Editing a nanobody against a RelE/ParE family toxin

The target, a bacterial type II toxin-antitoxin system RelE/ParE family toxin: MTDRVKTLIPRQAANQDAADAVDYLVREAGLEVALRFIEAFEDACLHISTHPESGSPRFGWELDRPGLRVWPVQGFGYLAFYYVEEDFVDLWRVLHTSRDIPSSLLGYLTD

The starting nanobody, numbered sequentially along its chain: EVQLVESGGGVVQPGGSLRLSCVASRIDFGSNLMAWYRQTPGNQRDWLATILPRGRALYADSVKGRFTVSRDNAKNTVYLQMNSLRPEDTALYYCRDIFGLYWGQGTLVTVSS

Here is the predicted structure of the unmutated complex.
């Protein structure tokens, strides 16, 4: 099973999204909640790296972006948006579901 | 594959200080959240500190005021300065980036009289 692990390469926006989520959660929900987010995010990244094809294509269909997949950060209202490439996973964004996901995502998908 | 190597552990008296280092290969530290953890036998790893890409640091209550995390992106290195060490700080210490899949061997810190 280890031969299925793909390297996950986060885009700068995804890095900033994760940092922003941690900052937000510390301020609004406290350190312990931010810690649980970090663990859940690490678990999501492991899952995406190991089973990249299991992410939902629903947003790709809705936004007319074939190949876009999403995986939830379990227990939190964040979604990881990514593409599966031949040799790696291209992590584009980590967005809260309360955000205007089409507007937030479309600006980066035209990259 | 990203390789993280912790160092700087050792034996120290209560009240003493140590500085741990974490050096990464293959990865640009300046883009990533980095964190320190520790583990005692028979227990889960405990989070200690996280340093964000721009240098903001978060600390667990158990170490706040005693430990300082910092980064030197030119050397691809993260540090944990540990002051006022107590016997309960005895543990194997690990660093990790938030996107990483693997734990290193860690560096052992022993605080004993």
């Amino acid at each position: 099973m280890t031969d299925r692990v793909k390297t996950l390469i986060p885009r700068q926006a995804a890095n900033q999204d994760a940092a922003d989520a941690v900052d937000y959660l510390v301020r609004e929900a406290g350190l312990e909640v931010a810690l649980r987010f970090i663990e859940a995010f690490e678990d999501a990244c492991l899952h995406i790296s190991t089973h990249p094809e299991s992410g939902s294509p629903r947003f790709g269909w809705e936004l007319d972006r074939p190949g876009l997949r999403v995986w939830p950060v379990q227990g939190f209202g964040y979604l990881a948006f990514y593409y599966v490439e031949e040799d790696f996973v291209d992590l584009w964004r980590v967005l809260h579901t309360s955000r205007d996901i089409p507007s937030s995502l479309l600006g980066y998908l035209t990259d | 594959e990203v390789q993280l190597v912790e160092s700087g552990g050792g034996v120290v008296q209560p009240g003493g200080s140590l500085r741990l280092s974490c050096v990464a290969s293959r990865i640009d530290f300046g883009s990533n959240l980095m964190a320190w953890y520790r583990q005692t036998p028979g227990n889960q790893r405990d989070w200690l500190a996280t340093i964000l890409p721009r240098g903001r640091a978060l600390y667990a209550d158990s170490v706040k005021g005693r430990f300082t995390v910092s980064r030197d992106n030119a050397k691809n290195t993260v540090y944990l300065q540990m002051n006022s060490l107590r016997p309960e700080d005895t543990a194997l210490y690990y660093c990790r980036d938030i996107f990483g899949l693997y734990w290193g061997q860690g560096t052992l810190v022993t605080v004993s009289s």

All structures and binding outcomes here are computed predictions, not laboratory measurements.

Step 1. Problem: In the binder's CDR2 loop, Arg54 has no lasting target contact, while Arg56 forms a salt bridge with target Asp23 near the like-charged target Arg27. What do R54N and R56L do? Solution: Predicted binding is essentially unchanged, so the starting design stays. Asn54 finds no partner and Leu56 only grazes Asp23. Losing an attraction and a repulsion together may balance out.

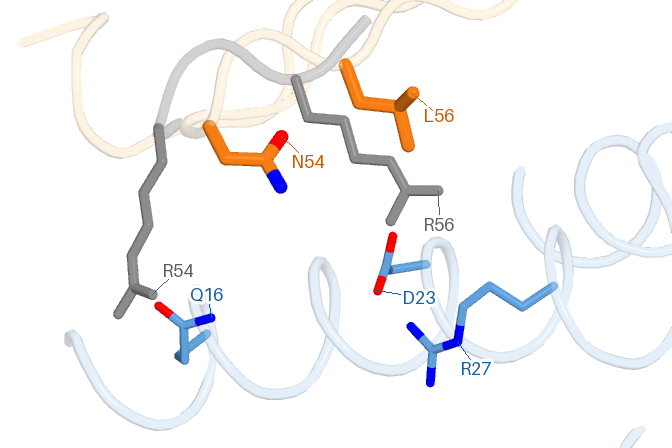
R54N and R56L with target Gln16, Asp23 and Arg27, showing old side chains in gray, new ones in orange and target residues in blue. The close-ups each come from a single predicted structure, whose polar contacts are dashed; the text counts only contacts that most of the models share.

Step 2. Problem: R56Y replaces that same salt-bridging arginine, and L58Q makes the CDR2 leucine resting on target Val26 polar. How does the pair fare? Solution: It is predicted to destabilize the complex greatly and is dropped. No reliable pose emerges, possibly because a charge pair and a hydrophobic contact go at once.

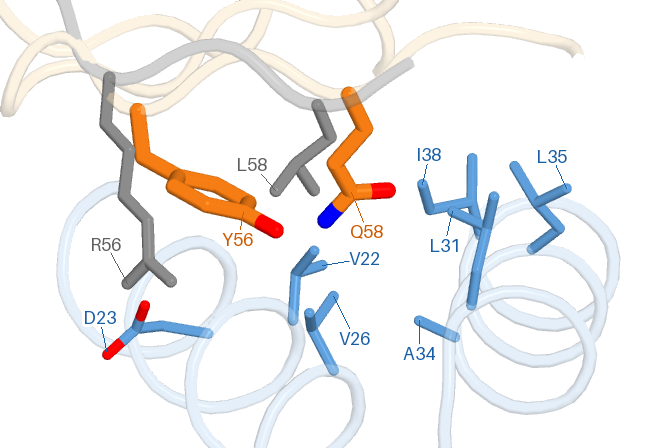
R56Y and L58Q with target Asp23, Val26 and Leu31.

Step 3. Problem: Binder Pro53 in CDR2 lies against target Ala19, and Tyr102 in CDR3 brushes target Val5. What follows from P53R with Y102F? Solution: Predicted binding is reduced, and neither edit is kept. The pose is uncertain. A long, charged arginine may fit poorly against alanine, though the lost tyrosine hydroxyl could also matter.

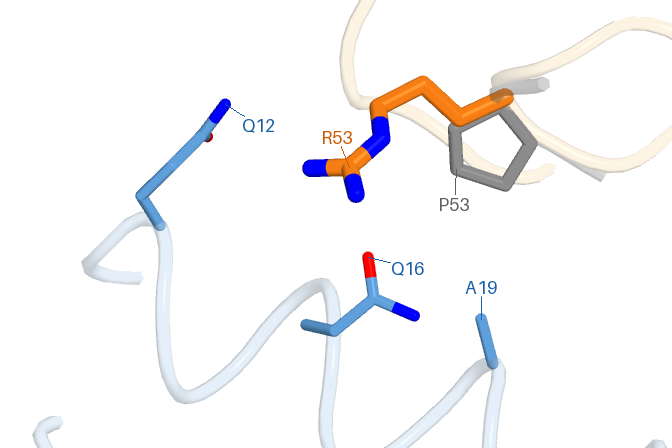
P53R laid onto the earlier design's pose, with target Gln12, Gln16 and Ala19.

Step 4. Problem: Binder Leu52 and Leu58, both in CDR2, touch target Asp23 and Val26 respectively. What about L52V with L58H? Solution: The edits are predicted to destabilize the complex and are discarded. The binder's placement is unclear, but a shorter valine and a more polar histidine may cover this target helix less well.

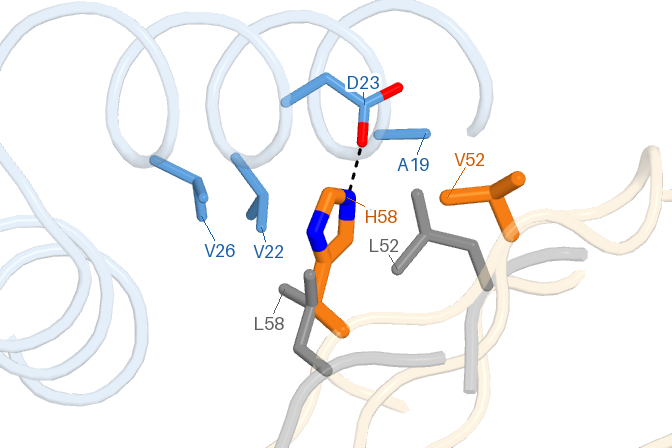
L52V and L58H with target Val22, Asp23 and Val26.

Step 5. Problem: Binder Leu33 in CDR1 meets target Ala19, and Ile98 in CDR3 meets target Ile38 and Phe41. What if L33F enlarges one side chain while I98G removes the other? Solution: Predicted binding is about the same, and the pair is not adopted. Phe33 reaches target Ala18, Ala19 and Ile38, while Gly98 only skims target Phe41 and Glu42. The ring may make up for the missing isoleucine.

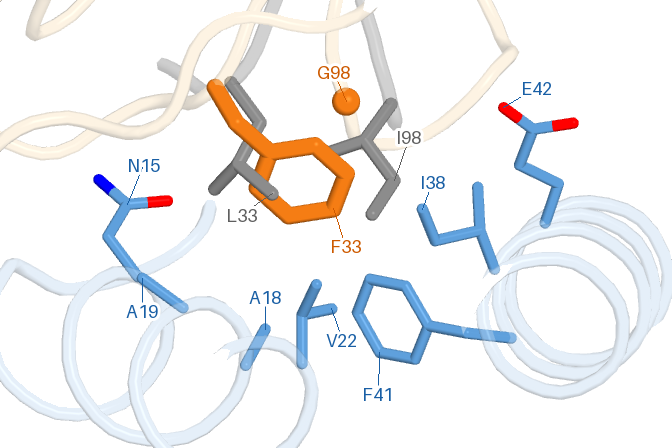
L33F and I98G with target Ala18, Ala19, Ile38 and Phe41.

Step 6. Problem: Binder Arg96 in CDR3 makes a salt bridge with target Glu42, beside the hydrophobic patch under binder Ile98. How do R96W and I98E affect the complex? Solution: Predicted binding is sharply reduced, with no dependable pose, and both are rejected. The pair removes a positive charge and adds a negative one near Glu42, plausibly turning attraction into repulsion.

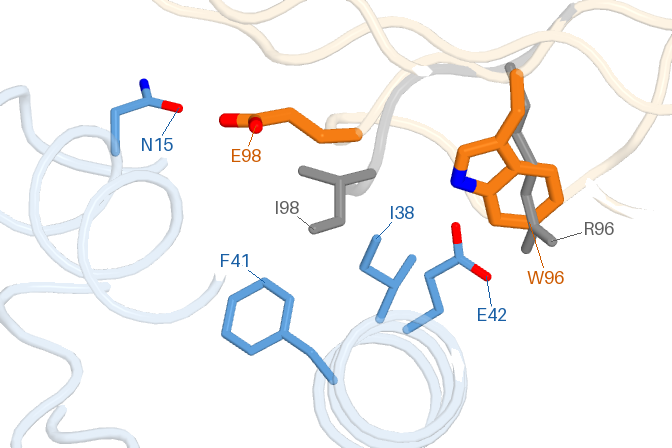
R96W and I98E laid onto the earlier design's pose, with target Ile38, Phe41 and Glu42.

Step 7. Problem: What happens when R96L alone replaces the partner of target Glu42? Solution: This edit is predicted to destabilize the complex severely and is dropped. No pose can be trusted, but the loss traces to position 96, probably because leucine cannot form the salt bridge.

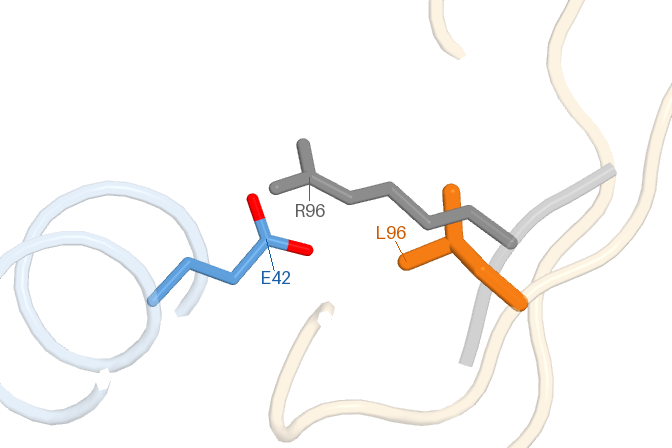
R96L with target Glu42.

Step 8. Problem: Binder Leu52 leans on target Asp23. What does L52P do? Solution: Predicted binding is greatly reduced, so leucine stays. The variant has no settled pose. Proline offers less reach and restricts the backbone, so it may both lose the contact and distort CDR2.

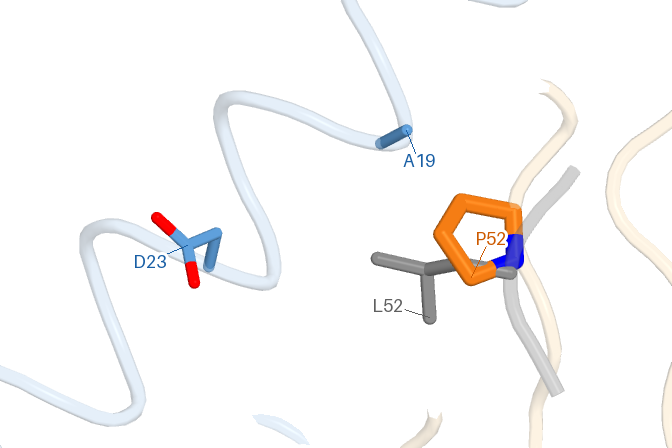
L52P with target Ala19 and Asp23.

Step 9. Problem: Neither binder Arg54 nor Asp97 in CDR3 touches the target consistently. What comes of R54Q with D97I? Solution: Predicted binding is roughly unchanged, and the edits are left behind. Neither new residue engages the target. Nearby contacts shift, with binder Phe99 gaining target Ala18 and losing target Leu91, apparently at little net cost.

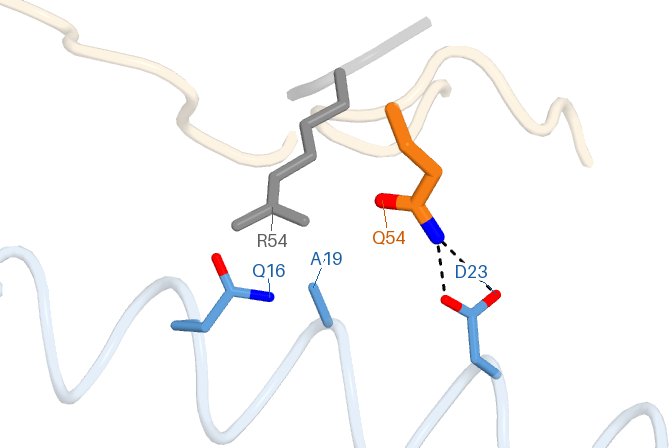
R54Q with target Gln16, Ala19 and Asp23.

Step 10. Problem: R96S replaces the arginine paired with target Glu42, and L101F enlarges the CDR3 leucine touching target Leu46 and Ser49. What is the result? Solution: A large predicted destabilization rules the pair out. There is no convincing pose. As in step 7, the missing salt bridge could suffice to explain this, leaving the effect of Phe101 unknown.

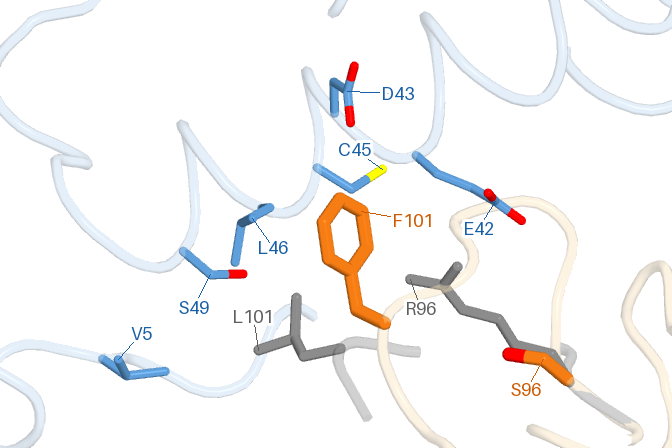
R96S and L101F laid onto the earlier design's pose, with target Glu42, Leu46 and Ser49.

Step 11. Problem: Binder Phe99 in CDR3 nestles among target Leu8, Pro10, Asn15, Phe41, Cys45 and Leu91, while binder Leu33 touches target Ala19. How do F99Q and L33Y fare? Solution: Predicted binding is much reduced, and both are discarded. The pose is unresolved. Polar glutamine probably suits this largely hydrophobic pocket poorly, although Tyr33 may contribute.

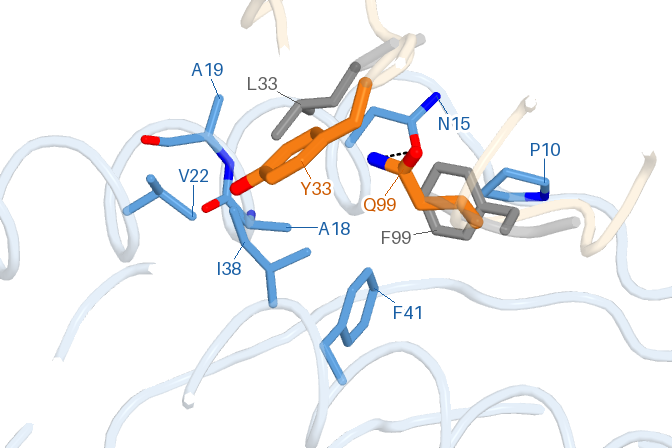
F99Q and L33Y with target Pro10, Asn15, Ala19 and Phe41.

Step 12. Problem: Binder Leu58 rests on target Val26, and binder Tyr102 grazes target Val5. What do L58W and Y102D bring? Solution: They are predicted to destabilize the complex and are not kept. Trp58 spreads across target Val22, Val26 and Leu31, while Asp102 holds no lasting contact. The broader packing does not explain the loss, and either edit could be responsible.

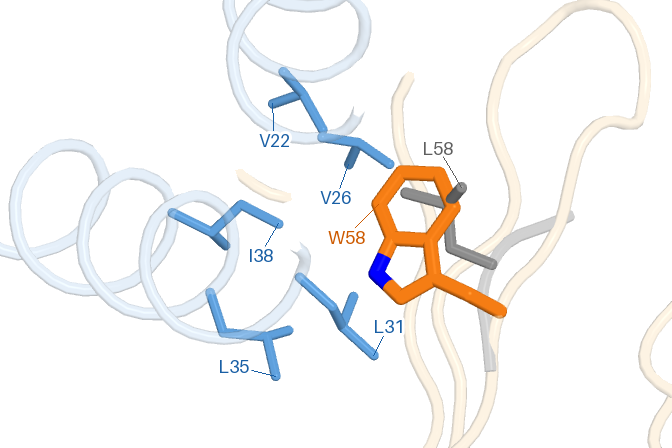
L58W with target Val22, Val26 and Leu31.

Step 13. Problem: L52I reshapes the side chain against target Asp23, and D97L removes a binder charge with no regular target partner. How does the complex respond? Solution: Predicted binding is reduced, the pose is doubtful, and the pair is dropped. Isoleucine, like the valine of step 4, branches near the backbone and may fit less well, though neither is tested alone.

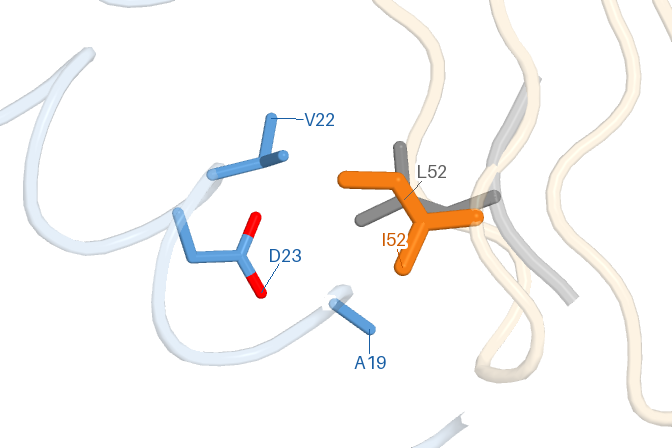
L52I with target Ala19, Val22 and Asp23.

Step 14. Problem: Binder Leu33 contacts target Ala19, and binder Ile98 contacts target Ile38 and Phe41. What about L33K with I98V? Solution: The complex is predicted to be far less stable, so neither edit survives. No reliable pose is found. Burying a charged lysine against nonpolar residues is a likely cost, perhaps compounded by the smaller valine.

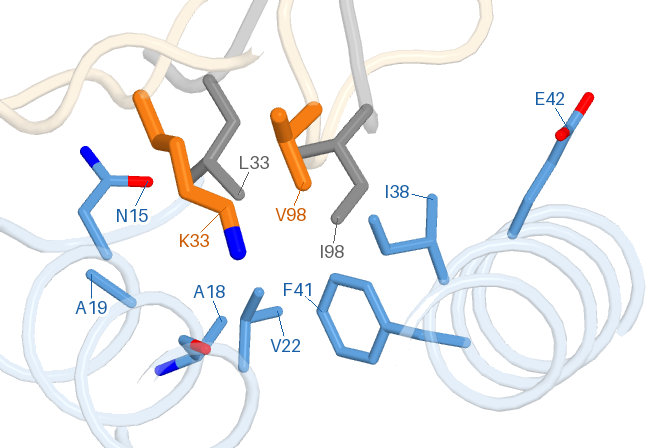
L33K and I98V with target Ala19, Ile38 and Phe41.

Step 15. Problem: L52N puts a polar side chain of similar size where leucine meets target Asp23. What is its effect? Solution: Predicted binding is strongly reduced, and the edit is rejected. The binder cannot be placed with confidence. Despite its charged neighbor, position 52 seems to need nonpolar packing.

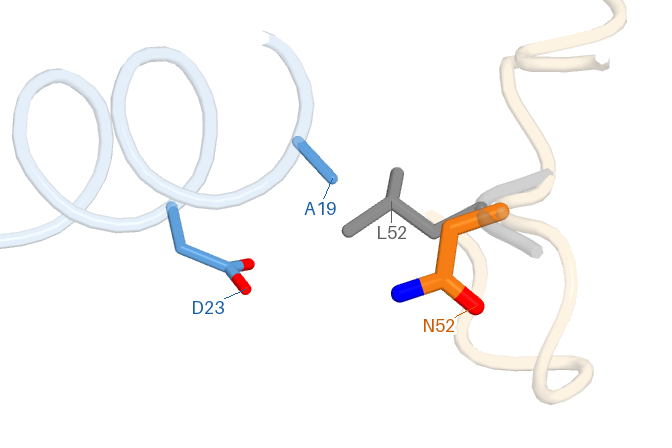
L52N laid onto the earlier design's pose, with target Ala19 and Asp23.

Step 16. Problem: Binder Leu101 sits against target Leu46 and Ser49. What does shortening it with L101V do? Solution: The edit is predicted to stabilize the complex, and this becomes the best design so far. Val101 keeps both contacts, binder Leu33 gains a backbone hydrogen bond to target Asn15, and binder Ile98 reaches target Glu42. The smaller side chain may let the loops seat more closely.

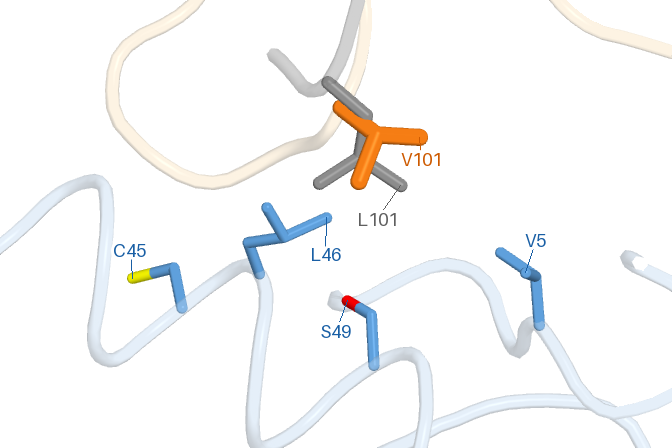
L101V with target Val5, Cys45, Leu46 and Ser49.

Step 17. Problem: In CDR1, binder Ser31 has a backbone hydrogen bond to target Asn15, and binder Asn32 lightly touches target Pro10 and Asn15. What follows from S31N with N32P? Solution: Predicted binding is improved, and both edits join L101V. Asn31 keeps the bond, Pro32 grazes Asn15, and binder Phe29 gains contact with Pro10, although binder Leu33 loses its Asn15 bond and its packing against target Ala19. Proline may stiffen the loop favorably, but the two edits cannot be separated.

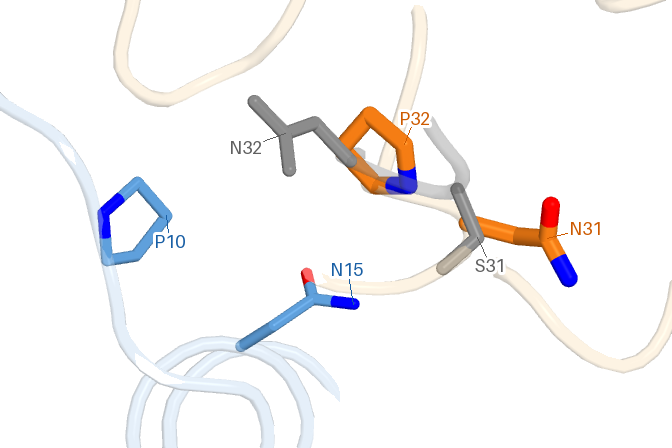
S31N and N32P with target Pro10 and Asn15.

Step 18. Problem: Binder Phe29 in CDR1 now covers target Pro10 and Asn15, and binder Pro32 skims Asn15. How do F29D and P32R compare? Solution: Predicted binding is about unchanged, so the best design so far stands. Asp29 only brushes target Gln12, while Arg32 takes over the Pro10 contact, perhaps compensating for the lost ring.

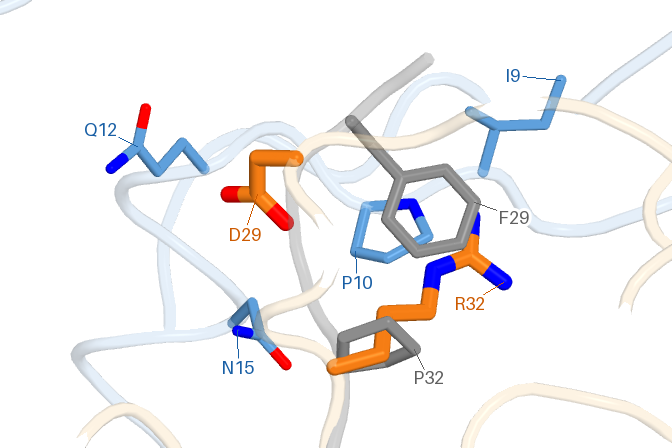
F29D and P32R, with the old binder laid onto the new pose, beside target Pro10, Gln12 and Asn15.

Step 19. Problem: Binder Leu33 now rests on target Val22, and Gly100 in CDR3 has no persistent target contact. What do L33I and G100S do? Solution: Together they are predicted to stabilize the complex, and both are kept. Ile33 touches target Ala19 as well as Val22, while Ser100 finds no steady partner. Isoleucine may fit the helix better, or serine may steady CDR3.

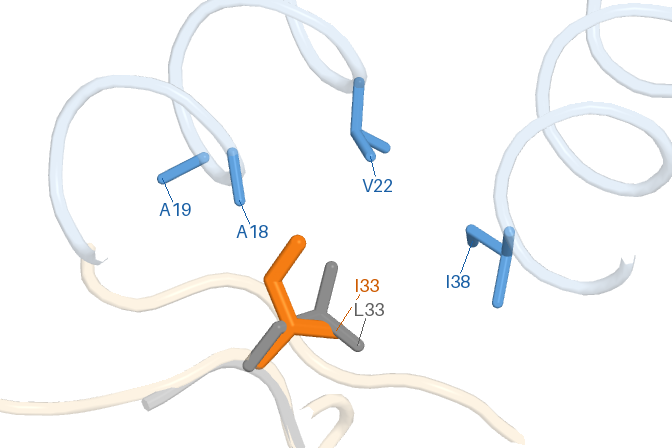
L33I with target Ala18, Ala19, Val22 and Ile38.

The best design overall carries S31N, N32P, L33I, G100S and L101V. Its modelled interface is confident, and its predicted binding is greatly improved over the start.

Its sequence: EVQLVESGGGVVQPGGSLRLSCVASRIDFGNPIMAWYRQTPGNQRDWLATILPRGRALYADSVKGRFTVSRDNAKNTVYLQMNSLRPEDTALYYCRDIFSVYWGQGTLVTVSS

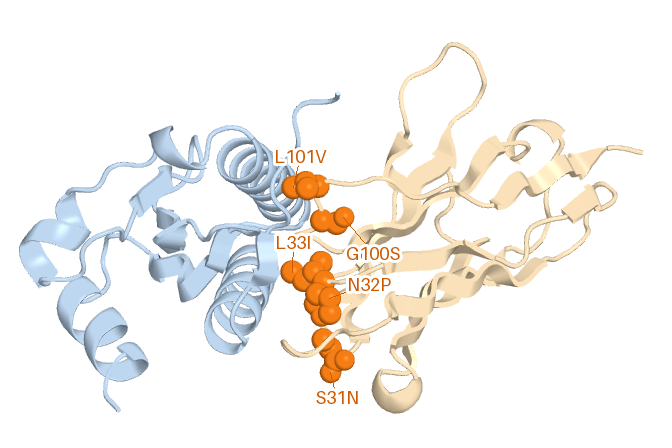
The whole final complex, with the target pale blue, the binder pale orange and side chains that differ from the start as orange spheres.

The predictions favor a hydrophobic interface supported by charge pairing. In CDR3, that means a positive Arg96 facing target Glu42, an aromatic Phe99 in the pocket around target Leu8, Phe41 and Leu91, Ile98 on target Ile38 and Phe41, and a compact Val101 on target Val5 and Leu46. Along the target helix bearing Ala19, Val22 and Val26, they favor the binder's nonpolar Ile33, Leu52, Pro53 and Leu58, while CDR1 holds target Asn15 through backbone hydrogen bonds. Binder positions 54 and 56 appear to allow some substitution.

The predictions most directly disfavor leucine in place of Arg96, and proline or asparagine in place of Leu52. Paired edits also warn against charge at binder positions 33 and 98, and against a polar residue at 99.